# Design review: a minibinder for 7,8-dihydroneopterin aldolase

The starting design is a helical minibinder of 63 residues. It lays its first helix across a helical face of 7,8-dihydroneopterin aldolase from Rhodospirillales, while its second helix reaches the target's C-terminal loop.

Target sequence: MSTRNAPVIKPLHHTELSPAIRHVFVRDLVVSARVGVYDHERANPQRVRINLDLSVREATGPLDDCLDNVLCYEQIIVKVRSIAHDGHVNLVETMAERIAAICLQDRRVASVRVRVEKLDVFADAASVGVEIERTSIFS

Starting design: QTIFERRKATLRRMLAEGYMAVQRIAREAPAKLEAAYEAYLEFSDVVDRLIDEVKEAERRARQ

Co-folded model of the target and the binder:
């Protein structure tokens, strides 16, 4: 009589697959923006560096080399530039929140990480800023 | 820079701010989330159409 001393690990059968996630990113996008509470920051743009990492739910069908089947990073960049160029904000946190919100409007986006850096604040620091992570309201 | 760019920027800020209000509701009053998101979708449809109108006006101005 054989003995079973260890469990046999078997693949789980699932009636549906977990959604695949595609990471879409934008690296080191530099824009001119009016950010900060000082008078010179209200009047004059400064260099702001933006990094995005989006977790995007993949469509279940083939891509067919078709732009409609994927999230378009060009449209993301256009929207981010619009947010950055829209007047003045006191806080980089406000800019980061707006950018995250605009990314999450697409229901395919499960989460986004947004980093916003001011590049011209201190001579002895490469940047100062914030990084936030936000998830879809439907997750 | 241009008037068209400023108009699009304002409209996109409105979309972002509207979504942020829905996010607050999701955290603070989740029983209201479905209604708030439906209202946001109606709002966002209007704003998206306005953005399209700005794009069309911009295109015509370049001709």
């Amino acid at each position: 009589m054989s003995t079973r001393n260890a469990p046999v690990i078997k693949p789980l059968h699932h009636t549906e697959l977990s959604p695949a996630i595609r990471h879409v990113f934008v690296r080191d996008l530099v824009v001119s923006a009016r950010v900060g509470v000082y008078d010179h920051e209200r009047a004059n743009p400064q260099r702001v560096r933006i990094n995005l990492d989006l977790s995007v739910r993949e469509a279940t069908g083939p891509l067919d080399d078709c732009l409609d089947n994927v999230l378009c990073y060009e449209q993301i960049i256009v929207k981010v530039r619009s947010i950055a160029h829209d007047g003045h904000v006191n806080l980089v946190e406000t800019m980061a929140e707006r950018i995250a919100a605009i990314c999450l409007q697409d229901r395919r986006v499960a989460s986004v990480r947004v980093r916003v850096e001011k590049l011209d604040v201190f001579a002895d620091a490469a940047s100062v800023g914030v990084e936030i992570e936000r998830t879809s309201i439907f997750s | 820079q241009t008037i068209f760019e400023r108009r699009k920027a304002t409209l996109r800020r409105m979309l972002a701010e509207g979504y942020m209000a829905v996010q607050r509701i999701a955290r603070e009053a989740p029983a209201k989330l479905e209604a708030a998101y439906e209202a946001y979708l109606e709002f966002s449809d209007v704003v998206d159409r306005l953005i399209d109108e700005v794009k069309e006006a911009e295109r015509r101005a370049r001709q």

On binder helix 1, A9, R12, R13, A16 and E17 face a polar stretch formed by target K79, S82, D86 and R98. Further along, binder Y19 and M20 settle around target A101. From helix 2, Y37 meets target I137 and F138, and Y40 hydrogen-bonds to target Q105.

All structures and changes in binding described here are computed by a model, not measured. Each mutant is made from, and compared with, the incumbent, the best design up to that point.

## M20D

Binder M20, on helix 1, rests against target E97, R98 and A101. Aspartate here is predicted to be severely damaging. The mutant has no reliable modelled pose, plausibly because a short carboxylate gives up methionine's nonpolar reach and brings negative charge toward E97. The starting design remains the incumbent.

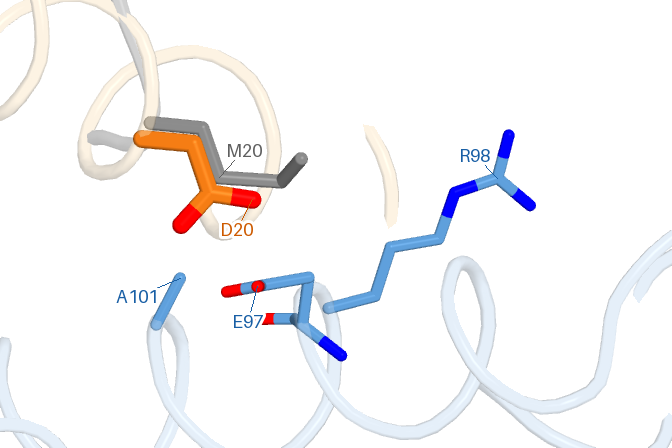
M20D laid onto the earlier design's pose, with the old side chain gray, the new one orange, and target E97, R98 and A101 blue. Throughout, dashed lines are the polar contacts of just the one model drawn; the text follows the consensus of the predictions, so the two can differ.

## L15G/M20D

This mutant pairs the same aspartate with glycine at binder L15, which has a backbone hydrogen bond with target Q105. The result is a large predicted loss, with no dependable placement on the target. Glycine may loosen helix 1, but M20D alone is already very harmful in the model, so the glycine's share is unknown.

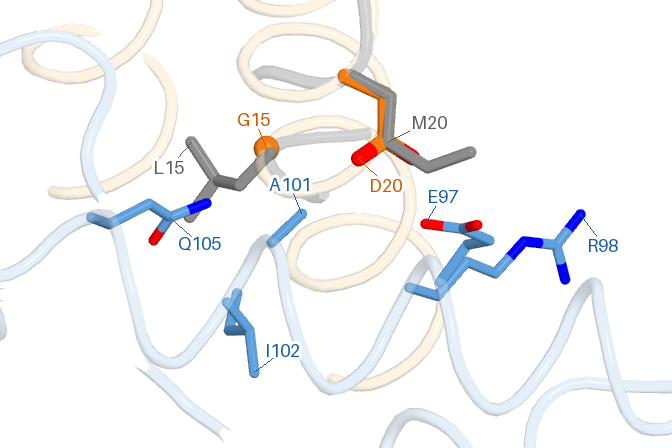
L15G/M20D overlaid on the earlier pose, with target E97, R98, A101, I102 and Q105.

## A16E/E17D

Both binder residues engage target R98, A16 through packing and E17 through a salt bridge. Changing them together is predicted to impair binding greatly. The bound arrangement becomes uncertain. Glutamate may crowd a space suited to a methyl group, or aspartate may fall short of R98; the pair does not separate these possibilities.

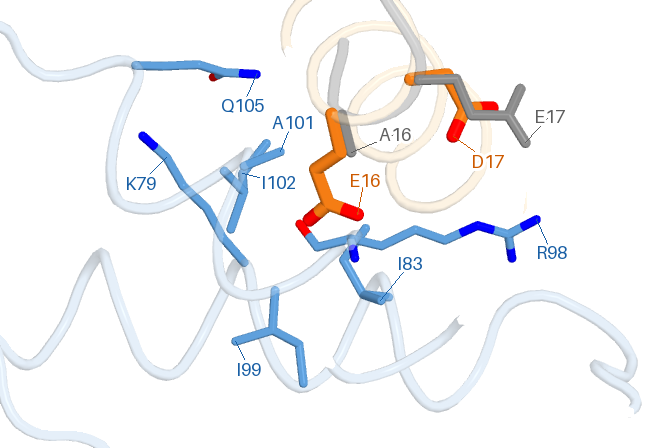
A16E/E17D placed on the earlier pose, near target residues including I83, R98, A101 and I102.

## Y19W

Binder Y19 lies on a largely nonpolar patch made by target A101, L104, Q105 and I137. With tryptophan, predicted affinity decreases sharply. No trustworthy complex emerges, and the likely difficulty is that the broader indole fits poorly between the target's helix and terminal loop.

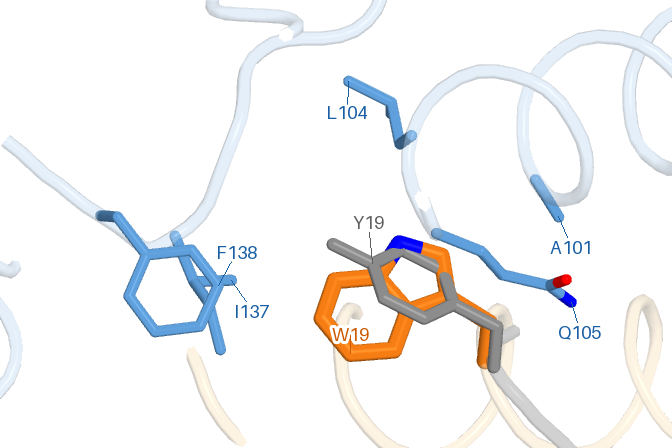
Y19W among target A101, L104, Q105, I137 and F138.

## R13W

Binder R13 contacts target D86 and R98, forming a salt bridge with the first while sitting close to the like charge of the second. Tryptophan is predicted to be very harmful. The model cannot place this mutant with confidence. Any relief from charge repulsion is probably outweighed by fitting a rigid, bulky ring where a flexible chain lay.

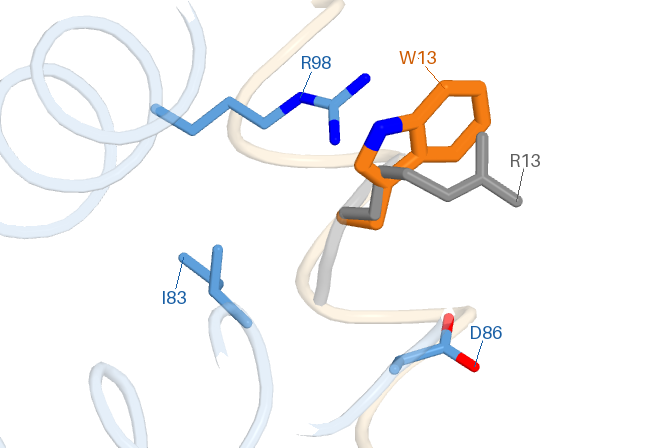
R13W beside target I83, D86 and R98.

## L15E

Here binder L15, with its backbone hydrogen bond to target Q105, becomes glutamate. The edit is predicted to be damaging. E15 still hydrogen-bonds to Q105, and binder Y40 gains packing there, but binder R12 loses its hydrogen bond to target S82 and sits near the positive K79. That disturbance, or the cost of a charge in place of leucine, may account for the loss.

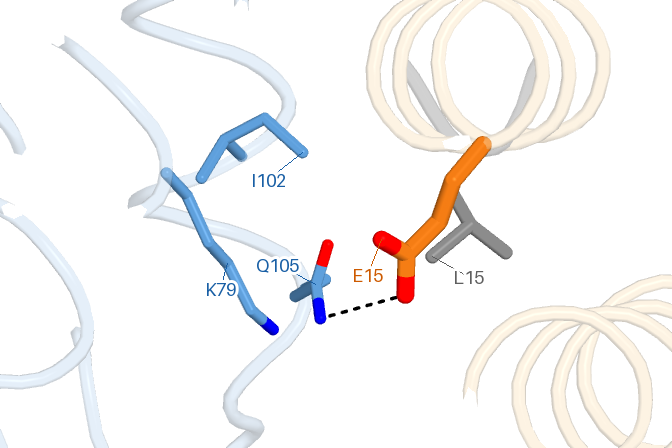
L15E with target K79, I102 and Q105.

## M20Y

Tyrosine replaces the binder methionine that lies along target E97, R98 and A101. A large predicted loss follows, and the pose is unresolved. Taken with M20D, this suggests that the site suits a slender, flexible, nonpolar chain, which neither a carboxylate nor a stiff ring can imitate.

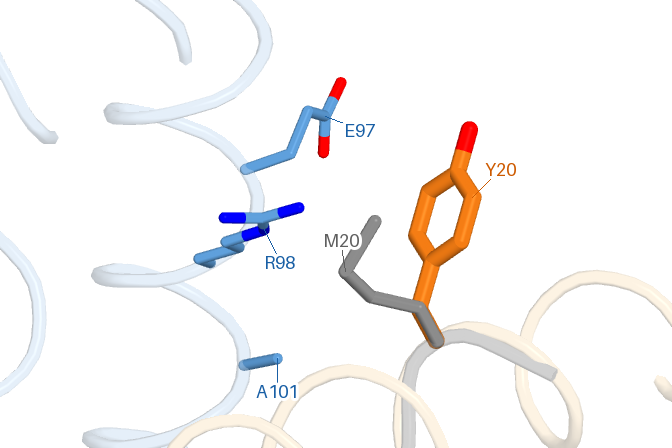
M20Y against target E97, R98 and A101.

## R12K

Binder R12 leans on target K79 and S82 and hydrogen-bonds to the serine. Lysine, which keeps the charge, is predicted to impair binding severely. There is no reliable interface to inspect. Lysine may retain the drawback of a positive charge near K79 without reproducing arginine's packing and hydrogen-bond geometry.

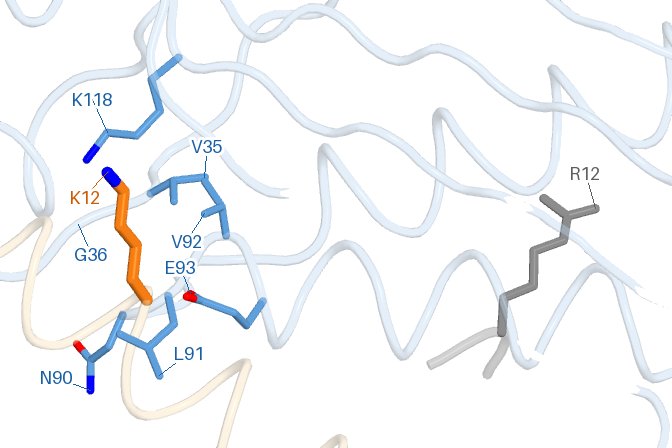
R12K laid onto the earlier pose, with target V35, G36, N90, L91, V92, E93 and K118.

## R13M

Methionine removes the charge of binder R13, the salt-bridge partner of target D86 and neighbour of R98. The edit is predicted to be tolerated, with essentially no change, and is not carried forward. M13 lies against target I83 and R98, while binder A9 loses its packing with S82. New nonpolar contact and reduced repulsion probably offset the lost bridge, in a chain more adaptable than tryptophan.

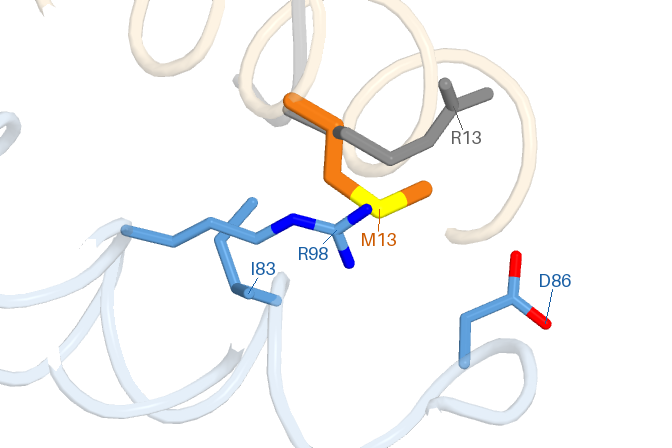
R13M beside target I83, D86 and R98.

## Y19L

Leucine takes the place of the binder ring that covers target A101, L104, Q105 and I137. Predicted affinity decreases steeply, and no convincing pose is found. Hydrophobicity alone appears insufficient: a shorter, branched side chain probably cannot span the patch as a flat ring does.

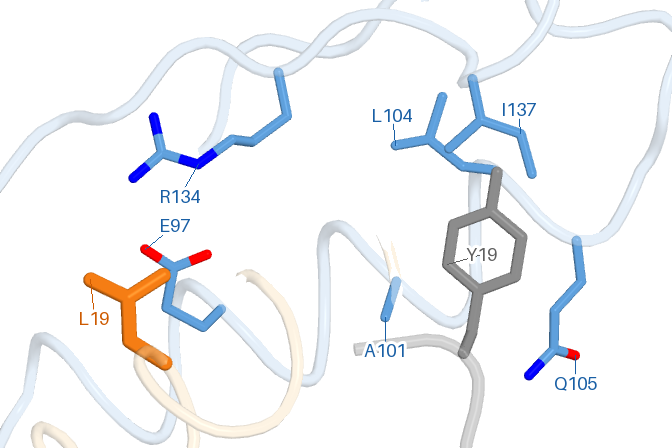
Y19L set on the earlier pose, with target residues including A101, L104, Q105 and I137.

## R12P/A16S

Binder R12 contacts target K79 and S82, and A16, a turn along the helix, touches target R98. This pair of edits is predicted to be highly damaging. The binder's position is left in doubt. Proline within a helix is a natural suspect, although serine also adds polarity at a close contact, and neither is tested alone.

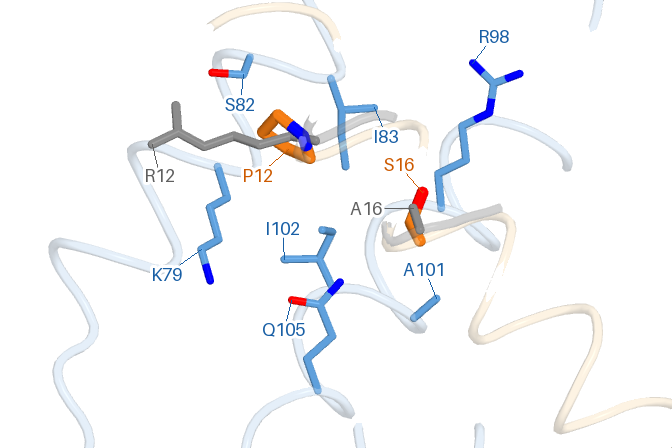
R12P/A16S near target residues including K79, S82, R98 and I102.

## A26M

Binder A26, late in helix 1, only grazes target I137. Lengthening it to methionine brings a large predicted loss and no well-defined complex. So light a contact does not explain the result, though the larger side chain might crowd the target loop or the binder's own second helix.

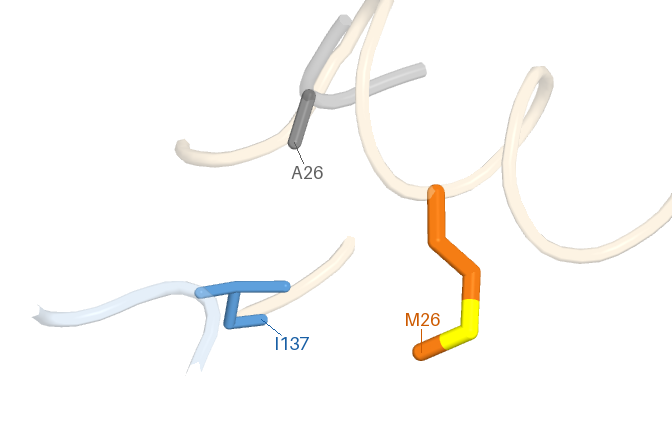
A26M superimposed on the earlier pose, next to target I137.

## Y19F

This edit removes only the hydroxyl from binder Y19, on the patch of target A101, L104, Q105 and I137. It is predicted to be harmless but no real gain, so the incumbent stands. F19 keeps those partners. Binder Q23 and L33 gain contact with the target's terminal loop, while binder L15 loses its bond to Q105 and M20 its contact with E97. Alongside the tryptophan and leucine results, this points to the six-membered ring as the important feature.

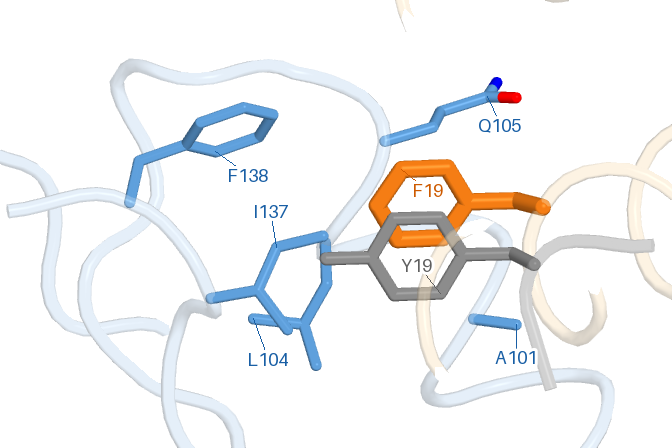
Y19F among target A101, L104, Q105, I137 and F138.

## R12V/D48E

Binder R12 sits against target K79 and S82, whereas D48, on helix 2, has no lasting target contact. Together the edits are predicted to improve binding, and this mutant becomes the incumbent. V12 keeps K79 and S82 as packing partners and adds target I83 and I102. E48 forms a salt bridge with K79, and binder Q1 hydrogen-bonds to the backbone of target H85. Nonpolar packing and better charge pairing around K79 could both contribute, so neither edit takes sole credit.

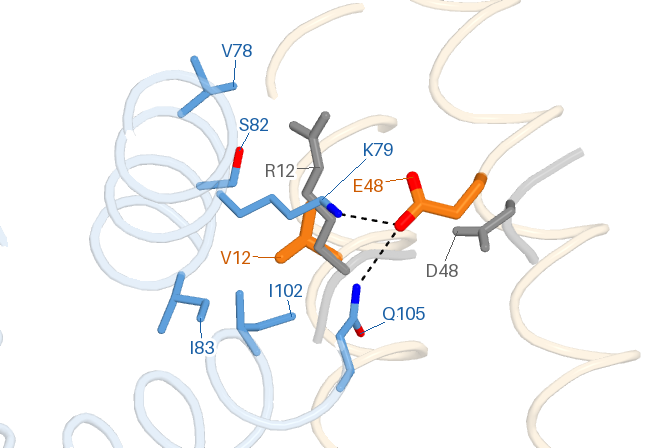
R12V/D48E with target V78, K79, S82, I83, I102 and Q105.

## V12S

With E48 retained, serine replaces the binder valine nestled among target K79, S82, I83 and I102. The change is predicted to be very harmful. S12 makes only glancing contact with these residues, and new packing of binder L15 on K79 and L33 on I137 does not compensate. Valine's methyl groups evidently fill a nonpolar recess that a small polar residue leaves open.

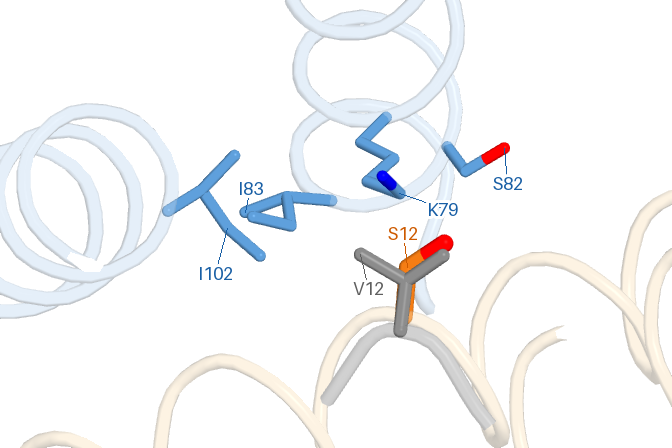
V12S facing target K79, S82, I83 and I102.

## Y37F

In the incumbent, binder Y37 rests on target F138. Removing its hydroxyl decreases predicted affinity. F37 touches both I137 and F138, and binder V22 replaces A26 against I137. These contacts do not readily explain the loss, though a polar tip may be useful beside this loop.

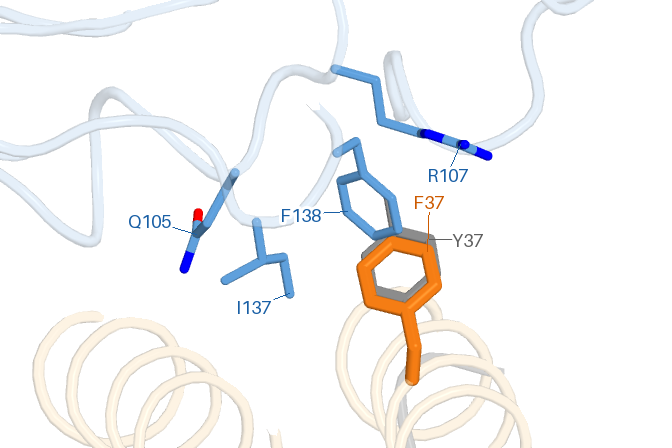
Y37F near target Q105, R107, I137 and F138.

## Y37K

The same binder tyrosine, lying against target F138, now becomes lysine. This is predicted to be advantageous, and Y37K joins R12V/D48E in the incumbent. K37 runs along target I137 and F138 and hydrogen-bonds to the I137 backbone, as binder Y19 now does too. Binder L15 gains packing on target I102, and V22 again replaces A26 at I137. Because that exchange also occurs with phenylalanine, the new hydrogen bonds and the L15 contact are likelier sources of the gain.

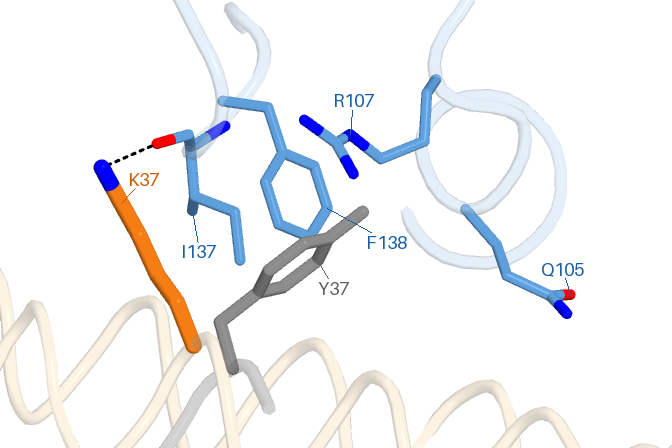
Y37K near target Q105, R107, I137 and F138.

## A9N

Binder A9, early in helix 1, touches target S82 and D86. Asparagine gives a predicted gain and is carried forward. N9 preserves both contacts and adds a hydrogen bond to S82. Its amide plausibly supplies the polar partner that this serine had in binder R12 in the starting design.

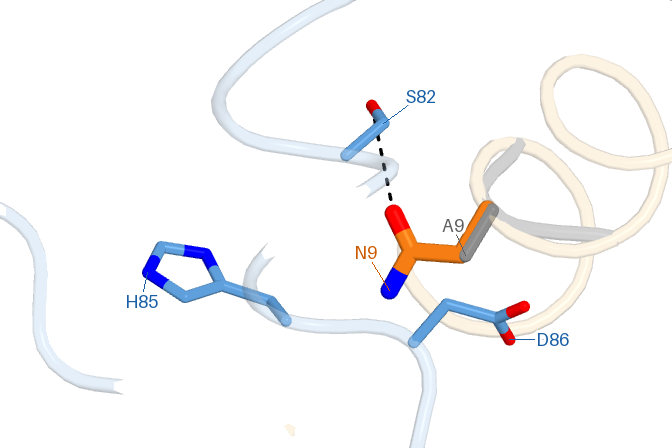
A9N beside target S82, H85 and D86.

## A9N/R12V/Y37K/D48E

The best design of the series combines these edits, with a large predicted gain over the start and a confidently modelled interface.

Final design: QTIFERRKNTLVRMLAEGYMAVQRIAREAPAKLEAAKEAYLEFSDVVERLIDEVKEAERRARQ

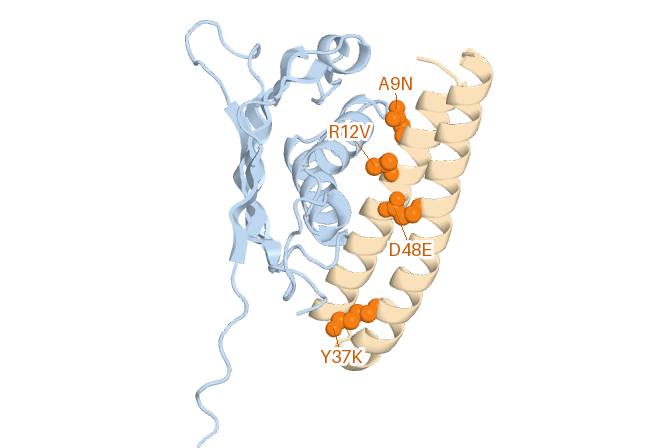
The whole final complex, with the target pale blue, the binder pale orange, and the side chains of A9N/R12V/Y37K/D48E as orange spheres.

## What this target wants from a binder

The predictions favor a closely fitted, largely nonpolar core on binder helix 1. That means valine at 12 against target I83 and I102, a six-membered aromatic ring at 19 between target A101 and I137, and methionine at 20 along target E97, R98 and A101. Phenylalanine matches tyrosine at 19 in the starting design, but is untested in the final one, where Y19 bonds to the target backbone.

Around this core, the predictions favor polar partners with suitable reach: asparagine at binder position 9 for target S82, lysine at 37 for the backbone of target I137, and glutamate at 48 for target K79 and Q105. The predicted benefit of E48 is seen only jointly with V12. Binder A16 and E17 are best kept against target R98, although they too are changed only as a pair. Position 13 accepts a long, flexible chain, either arginine or methionine.

The model disfavors extra bulk at binder positions 13, 19, 20 and 26, acidic residues at 15 and 20, lysine or serine at 12, leucine at 19 and phenylalanine at 37. Chemical resemblance is a poor guide here: R12K and Y37F look conservative, yet both are predicted to impair binding.